The target was a DUF3806 domain-containing protein from Streptosporangiaceae, or possibly a single domain of it.

Target sequence: MIRINIEETTMGAKAQQDPPPSDAETAAHMRDLAELFVEHSRADGYSFDWDPAFIHHLDNYCTEFVAAKPSPEVTHSVILSAGAYLGEMIVRTCGWRWVYCTNEKAAAVESPDGVRGYPHNKVAKRIHEGTTHDLEAFFKYAATGEAPRGSAARVTKPSWWRRLRSRS

The site was mostly helical. It combined nonpolar side chains, including Leu33, Leu36 and Leu80, with acidic ones such as Asp18, Asp32 and Asp44. The binder was a three-helix miniprotein of 76 residues.

Starting binder sequence: MRPERFAERWPERILSRISKKEDLEARRRFFALMIDGLENLLDSAEDEEERRALLAFLDEFYRAYMEVVRELRRRR

Modelled complex:
Amino acid sequence: MIRINIEETTMGAKAQQDPPPSDAETAAHMRDLAELFVEHSRADGYSFDWDPAFIHHLDNYCTEFVAAKPSPEVTHSVILSAGAYLGEMIVRTCGWRWVYCTNEKAAAVESPDGVRGYPHNKVAKRIHEGTTHDLEAFFKYAATGEAPRGSAARVTKPSWWRRLRSRS
Amino acid sequence: MRPERFAERWPERILSRISKKEDLEARRRFFALMIDGLENLLDSAEDEEERRALLAFLDEFYRAYMEVVRELRRRR
Repeated sequence: MIRINIEETTMGAKAQQDPPPSDAETAAHMRDLAELFVEHSRADGYSFDWDPAFIHHLDNYCTEFVAAKPSPEVTHSVILSAGAYLGEMIVRTCGWRWVYCTNEKAAAVESPDGVRGYPHNKVAKRIHEGTTHDLEAFFKYAATGEAPRGSAARVTKPSWWRRLRSRS
Repeated sequence: MRPERFAERWPERILSRISKKEDLEARRRFFALMIDGLENLLDSAEDEEERRALLAFLDEFYRAYMEVVRELRRRR
């Protein structure tokens, strides 16, 4: 942990006493990040929306993003914002809710039955480990409770419209 | 050329969005949540270059967090 060492200063004590966000505030923050992703992914050549059909485009986005060899700082920013979008879609479409998990120090989405998903971690794995971590499959599991059929082992190609932009 | 399409803009987009929140307590907790997220990514990062970039990004968010904390003290 690179946050302030508790034993060193009064500032460390104050940071330790800072209350965690409530579930409602976590939801508002994650919605804000999800809206940011929708607004600004257009600069990357994508138009996202709140229709569940757009989840397929998130896997394509991640494939093209990785192929562009982004810096680590850009990568982590996309994980945070795209993870928020994935989680917010699960909230809006499947009736799950955002929660703050104190033990994990992380935002998660939780089903009415108490099943938790960690959309930021899922996007991170998709970006770092590849197509075996299919984001659409994760979303469909949240929507139906059924494990996805067929492997996400099929290799996805960069979007043809991304090639169009690379010619400019 | 392709990397510059995804380069620098996302970090600035996130910082700018959080900094627009007028409720200073909400802004502070938003920064804290982002710091938690970045720390989780750092815990799983094995590459030294990636770790160094995460630490720099964390430092930036922590400084922004502390500016909000100082302002809250002044308002007190």

Each mutant was made by replacing binder residues in the working design, the best sequence up to that point. All structures and outcomes were computed rather than measured, with changes in binding reflecting how a prediction model rated each interface.

## Mutant 1: positions 3, 13, 44 and 50

In the prediction, p.Pro3Gly + p.Arg13Tyr + p.Ser44Gln + p.Glu50Ser seemed highly favorable to binding, and this mutant succeeded the starting sequence as the working design. Binder Gln44 made a hydrogen bond to target Asn121, where the shorter serine had lacked a partner, and binder Ser50 made another to target His76. Binder Tyr13 lay against target Leu36 and His40, as arginine had, while position 3 lost only a marginal contact. The new hydrogen bonds may have helped, but no replacement was tested alone.

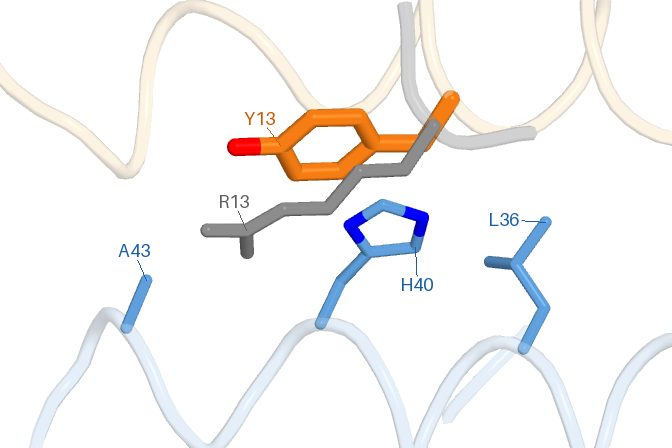
Binder p.Arg13Tyr, with the old side chain in gray, the new one in orange, and target Leu36, His40 and Ala43 in blue. In every panel, a dashed line is a polar contact in that particular model; the description keeps to bonds found in a majority of the models.

## Mutant 2: positions 8, 13, 30 and 53

The predicted outcome of p.Glu8Asp + p.Tyr13Gln + p.Phe30Ile + p.Ala53Leu was a large loss of target engagement. The binder could not be placed reliably, so its new contacts were unknown. Two aromatic rings had gone: Tyr13, which had covered target Leu36 and His40, and Phe30, which had covered target His29, Asp32 and Leu33. Losing those broad surfaces was one plausible cause.

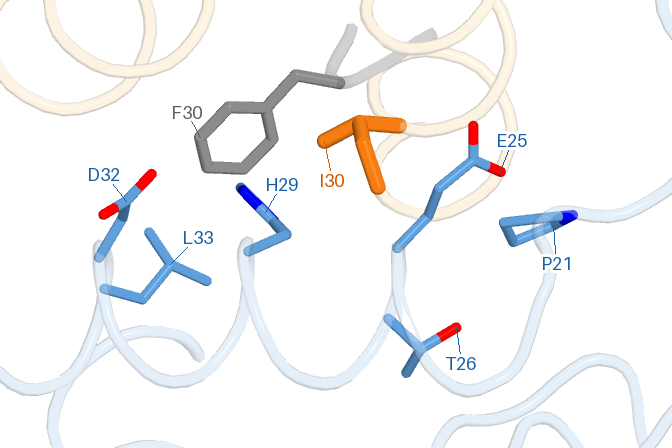
Binder p.Phe30Ile, shown with target residues including His29, Asp32 and Leu33.

## Mutant 3: positions 6 and 60

With p.Phe6Leu + p.Glu60Lys present, the binder's hold was expected to loosen. Binder residue 6 exchanged its contact with target Asp44 for one with Ala43. Binder Lys60 formed a salt bridge to target Glu73, where glutamate had made no lasting contact. An added charge pair was therefore no guarantee of improvement, although the two replacements could not be judged separately.

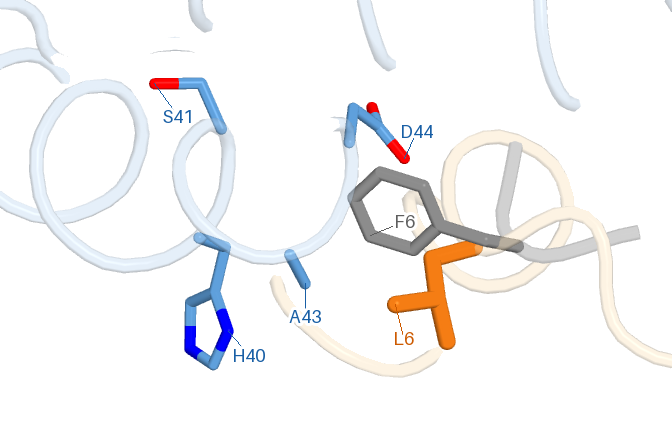
Binder p.Phe6Leu near target His40, Ser41, Ala43 and Asp44.

## Mutant 4: positions 28 and 49

In the modelled complex, p.Arg28Lys + p.Glu49Asp bound less favorably than the working design. Binder Lys28 kept the salt bridge to target Asp18, but the shorter acid at 49 no longer rested on target Pro72. Binder Ala32, Met34 and Ile35 also lost contacts, suggesting that preserving charge had not preserved the fit of helix 2.

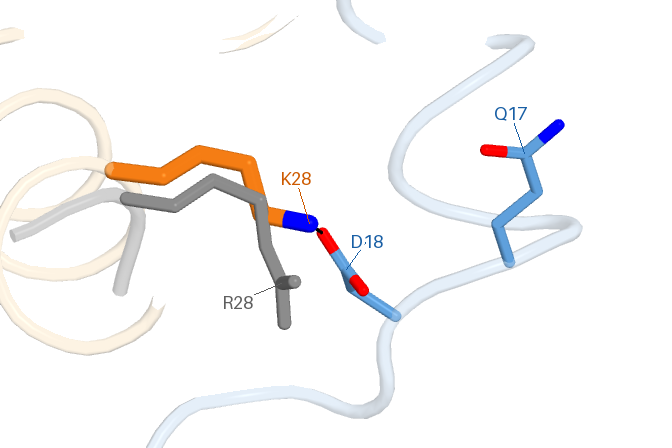
Binder p.Arg28Lys beside target Gln17 and Asp18.

## Mutant 5: position 57

Placed in the working design, p.Phe57Leu appeared favorable to predicted binding and was carried forward. On binder helix 3, phenylalanine had leaned on target Ser77, whereas leucine met target Glu73. Binder Ile14 gained a contact with target Leu33, though the hydrogen bond from binder Ser50 disappeared. This single replacement accounted for the gain, perhaps because a smaller nonpolar side chain let the helices settle better.

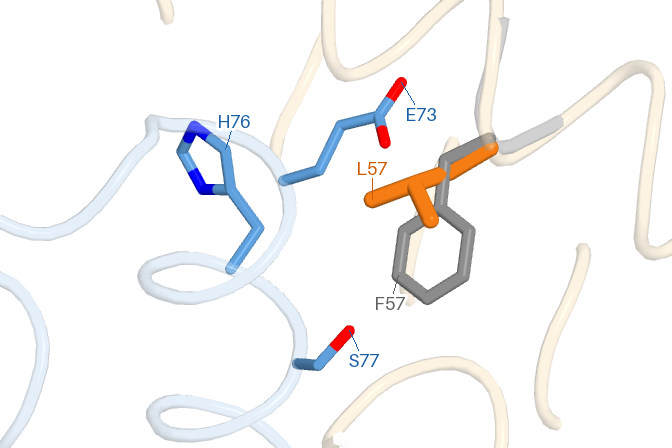
Binder p.Phe57Leu facing target Glu73, His76 and Ser77.

## Mutant 6: positions 11 and 65

For p.Pro11Leu + p.Tyr65Asp, the computed result was a large loss of engagement. Binder Pro11 had nestled against target Glu73, Val74 and Ser77, but leucine only grazed Ser77. Binder Tyr65 had lain against target Lys14 and Asp18 and hydrogen-bonded to the latter. Aspartate, short and of the same charge as Asp18, kept none of this. The binder shifted on the target, possibly because two separate supports had been disturbed together.

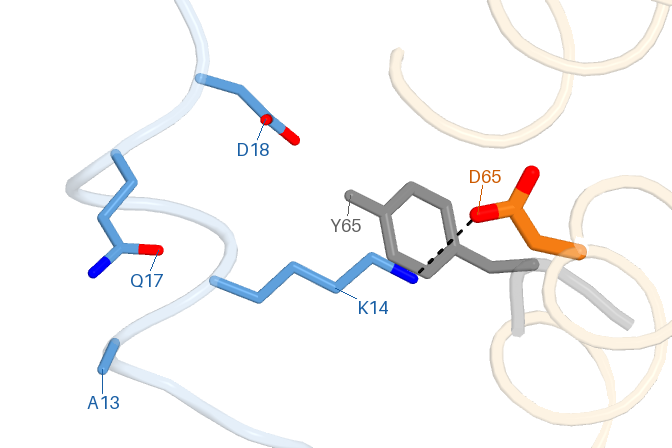
Binder p.Tyr65Asp with target Ala13, Lys14, Gln17 and Asp18.

## Mutant 7: positions 8, 30, 37 and 54

Given p.Glu8Thr + p.Phe30Val + p.Gly37Asp + p.Leu54Arg, the binder's grip was predicted to weaken. Binder Val30 merely brushed target His29, giving up the ring's wider coverage. Binder Asp37 hydrogen-bonded to that histidine but put a charge against nonpolar target Leu80. Either could have been costly. Binder Arg54 retained the contact with target His76, and position 8 stayed peripheral.

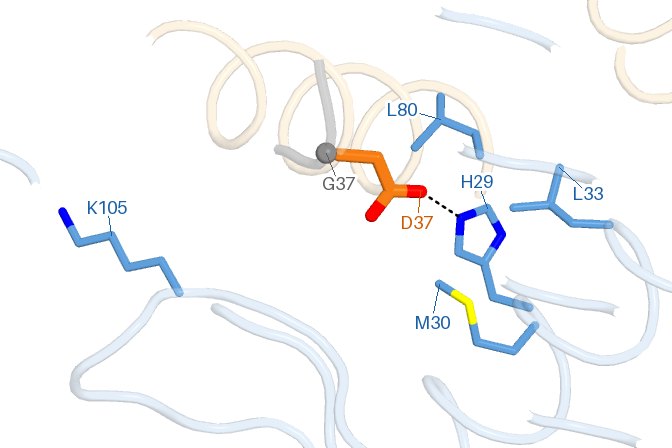
Binder p.Gly37Asp among target His29, Met30, Leu33, Leu80 and Lys105.

## Mutant 8: positions 32 and 65

In simulation, p.Ala32Asn + p.Tyr65Phe bound far less favorably than the working design. Lacking a hydroxyl, binder Phe65 still touched target Lys14 but lost both the hydrogen bond and the packing with target Asp18. Binder Asn32 hydrogen-bonded to both residues, which alanine had simply rested against, yet did not rescue the mutant. Both mutants lacking Tyr65 had thus fared very poorly, which suggested a role for it, although each carried a second replacement.

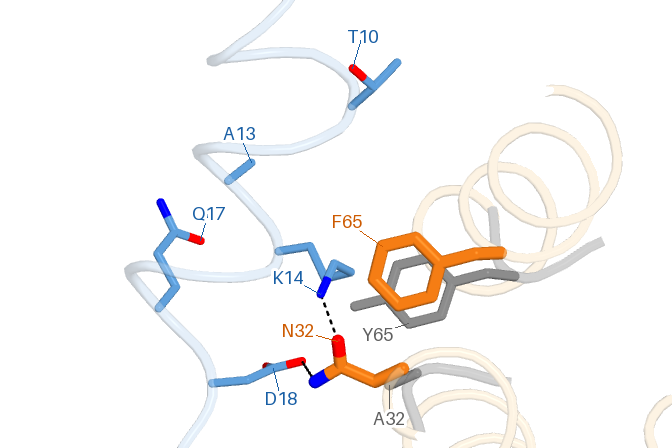
Binder p.Ala32Asn + p.Tyr65Phe near target residues including Lys14, Gln17 and Asp18.

## Mutant 9: positions 37 and 53

The pair p.Gly37Met + p.Ala53Gly seemed favorable to binding in the model and entered the working design. Binder Gly37 had scarcely reached the target, whereas methionine extended to target Met30, Leu80 and His120. Its flexible, nonpolar chain probably filled available space. Binder Gly53 kept only faint contact with target Pro72 and Glu73, while binder Ala56 came to rest on Glu73. Methionine offered the clearer explanation, but its effect was not isolated.

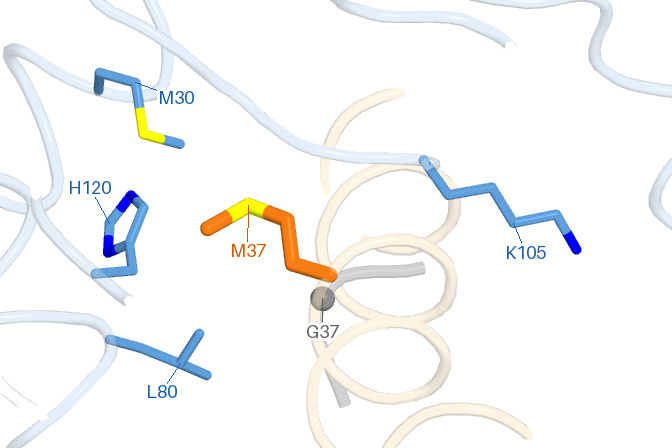
Binder p.Gly37Met among target Met30, Leu80, Lys105 and His120.

## Mutant 10: positions 7, 17, 41 and 67

The modelled effect of p.Ala7Val + p.Arg17Tyr + p.Leu41Ile + p.Glu67Leu on engagement was a loss. Binder Arg17 had formed salt bridges with target Asp32, Glu35 and Glu39; neutral tyrosine kept the packing but offered just a hydrogen bond to Asp32 in their place. Binder residue 7 lost its backbone hydrogen bond to target Asp44, and binder Ile41 drew back from target Ile79 and Leu80. Position 67 remained off the interface, leaving three plausible contributors.

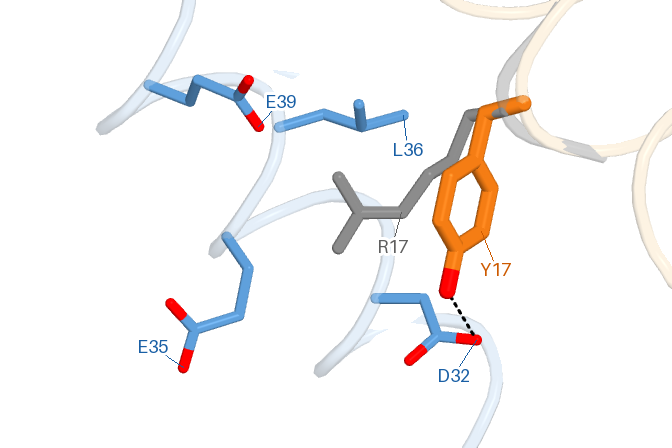
Binder p.Arg17Tyr facing target Asp32, Glu35, Leu36 and Glu39.

## Mutant 11: position 6

With p.Phe6Tyr, the binder's hold was predicted to stay about the same, and the replacement was not kept. Binder Phe6 had touched target Asp44, Tyr61, Glu64, Phe65 and Ala68, while tyrosine met Ala43 instead. Binder Trp10 gained contact with target Leu36. So much rearrangement with so little effect suggested that this loop had more than one acceptable position.

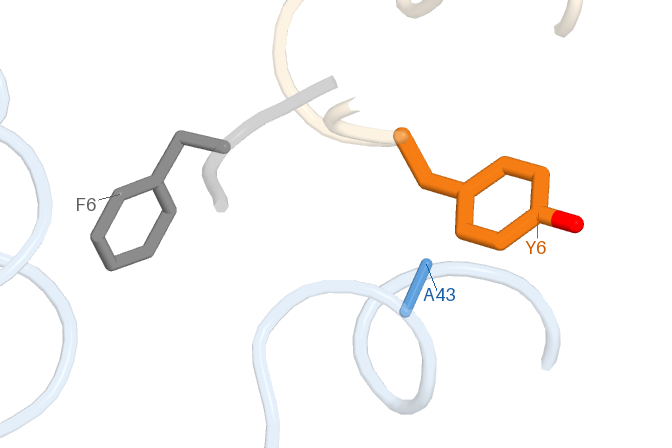
Binder p.Phe6Tyr near target Ala43, with the old binder laid onto the new pose.

## Mutant 12: positions 2 and 4

In the computed complex, p.Arg2Ser + p.Glu4Ser bound about as favorably as the working design, which was retained. Binder Arg2 had only skimmed target Ala43, and neither binder Glu4 nor the new serines held a stable contact. These charges near the chain's start apparently contributed little.

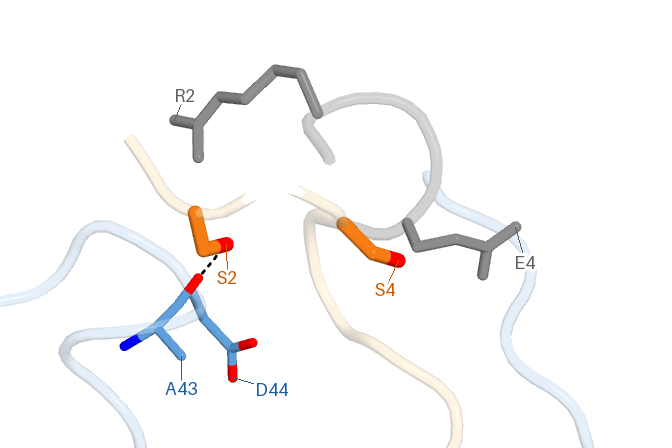
Binder p.Arg2Ser + p.Glu4Ser near target Ala43 and Asp44, with the old binder superimposed on the new pose.

## Mutant 13: position 54

The replacement p.Leu54Ile seemed inconsequential for predicted binding and was not adopted. Both isomers lay against target His76, which appeared to accept either branching pattern. Elsewhere, binder Trp10 gained contact with target Leu36, and binder Ala56 parted from target Glu73.

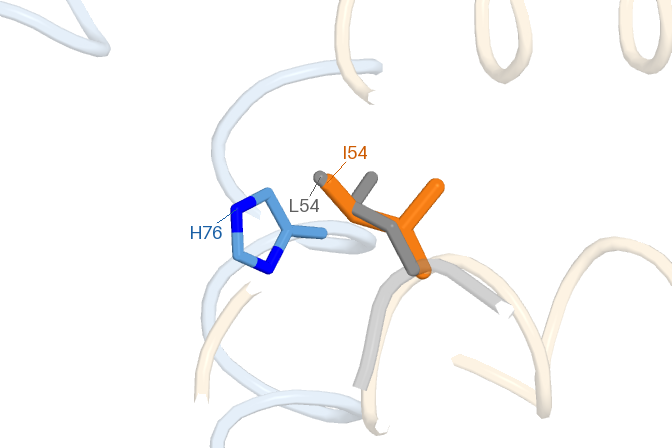
Binder p.Leu54Ile beside target His76.

## Mutant 14: positions 5, 11, 28 and 38

The predicted consequence of p.Arg5Met + p.Pro11Ser + p.Arg28Glu + p.Leu38Ile was poorer engagement. Reversing the charge at binder position 28 turned a salt bridge with target Asp18 into a likely repulsion. Binder Met5 lost arginine's polar links to target Asp44 and Glu64, and binder Ser11 hardly met the surface that proline had covered. Only binder Ile38 preserved its contact, with target Leu80. The loss could not be assigned to one replacement.

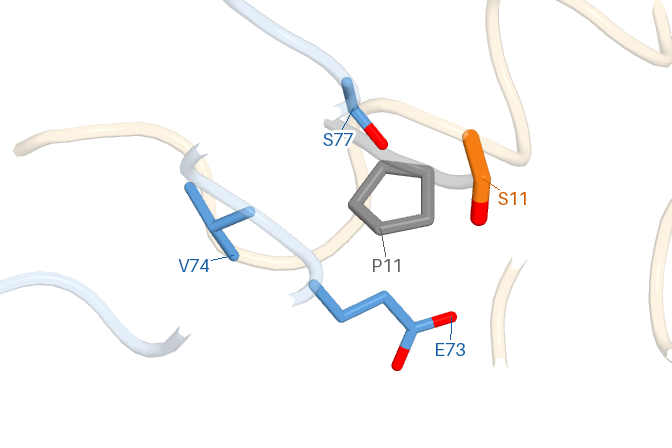
Binder p.Pro11Ser with target Glu73, Val74 and Ser77.

## Mutant 15: position 56

With p.Ala56Arg in place, the binder's grip was expected to hold steady, and the working design did not change. Arginine kept alanine's contact with target Glu73 and added a salt bridge. The cost of ordering a long side chain and removing water from the charges may have offset the attraction.

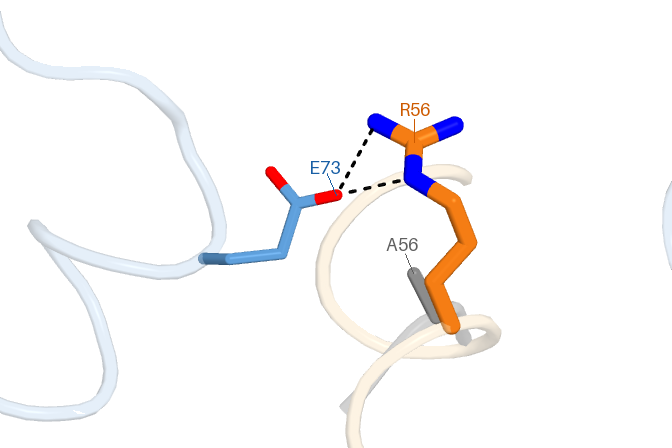
Binder p.Ala56Arg beside target Glu73.

## Mutant 16: positions 6 and 56

When modelled together, p.Phe6Tyr + p.Ala56Arg gave binding comparable to that of the working design and were set aside. Binder Arg56 again paired with target Glu73. Binder Tyr6 touched only target Asp44, which lost its hydrogen bond with the backbone of binder Ala7. Combining two neutral replacements revealed no hidden benefit.

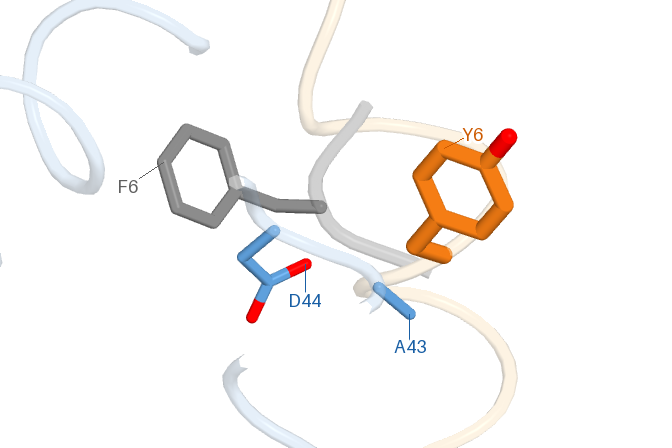
Binder p.Phe6Tyr near target Ala43 and Asp44, with the old binder overlaid on the new pose.

## Mutant 17: position 17

By prediction, p.Arg17Lys appeared to matter little for binding, and arginine stayed. Lysine still lay along target Asp32 and Leu36 but made none of the salt bridges to target Asp32, Glu35 and Glu39. Those bridges thus seemed dispensable, at least while a positive charge remained nearby, which cautioned against blaming mutant 10 on their loss alone.

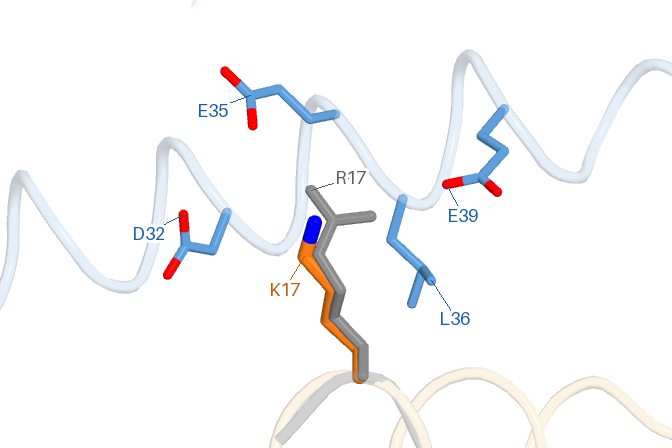
Binder p.Arg17Lys facing target Asp32, Glu35, Leu36 and Glu39.

## Mutant 18: position 58

The computed outcome of p.Leu58Met was essentially no change in engagement, and it was not carried forward. Leucine had only grazed target Ile6, and methionine found no consistent partner, as suited a peripheral position. Binder Ser50 regained its hydrogen bond to target His76, while binder Met34 and Leu57 lost some packing.

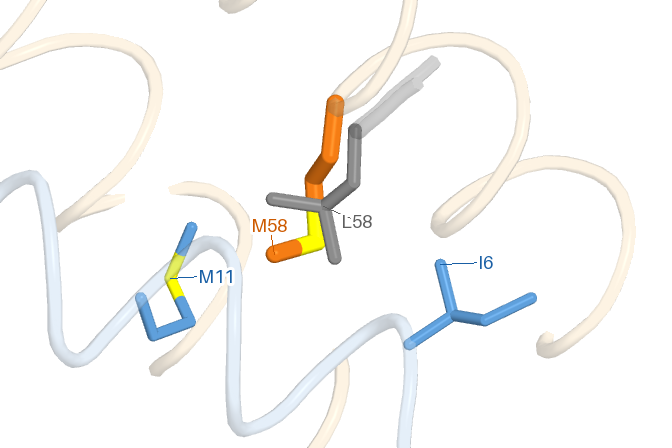
Binder p.Leu58Met near target Ile6 and Met11.

## The final design and its lessons

The best design was mutant 9, which had accumulated p.Pro3Gly + p.Arg13Tyr + p.Gly37Met + p.Ser44Gln + p.Glu50Ser + p.Ala53Gly + p.Phe57Leu. It was predicted to bind far better than the starting sequence, and its interface was modelled with confidence.

Final binder sequence: MRGERFAERWPEYILSRISKKEDLEARRRFFALMIDMLENLLDQAEDEESRRGLLALLDEFYRAYMEVVRELRRRR

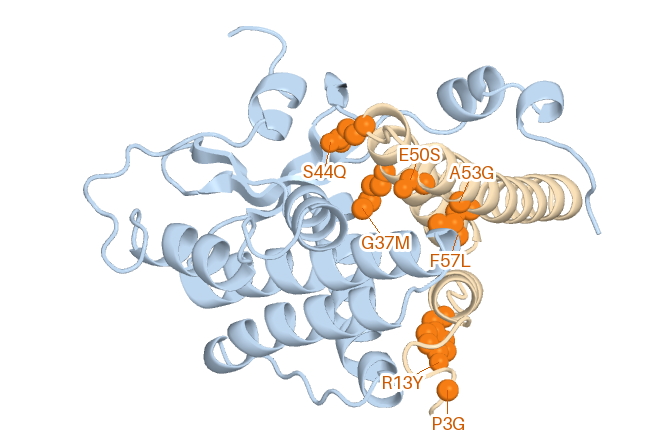
The final complex, with the target in pale blue, the binder in pale orange, and side chains that differ from the start as orange spheres.

The predictions favored a broad nonpolar and aromatic face. On binder helix 1, Trp10, Pro11, Tyr13 and Ile14 covered the region of target Leu36, His40 and Ser77. On helix 2, Phe30, Leu33, Met34, Met37, Leu38 and Leu41 covered the region of target His29, Met30 and Leu80. On helix 3, leucine was preferred to phenylalanine at 57, the only gain traced to a single replacement, while 54 accepted leucine or isoleucine.

Around this face, the favored designs placed binder Arg28 and Tyr65 against target Asp18, a positive side chain at 17 near target Asp32, and glutamine at 44 within reach of target Asn121. Added salt bridges to target Glu73 brought no predicted gain. With the caveat that they were tested only in combination, the changes the predictions argued against were removing the ring at binder position 30, replacing Pro11 or Tyr65, and putting an acid at 28 or 37.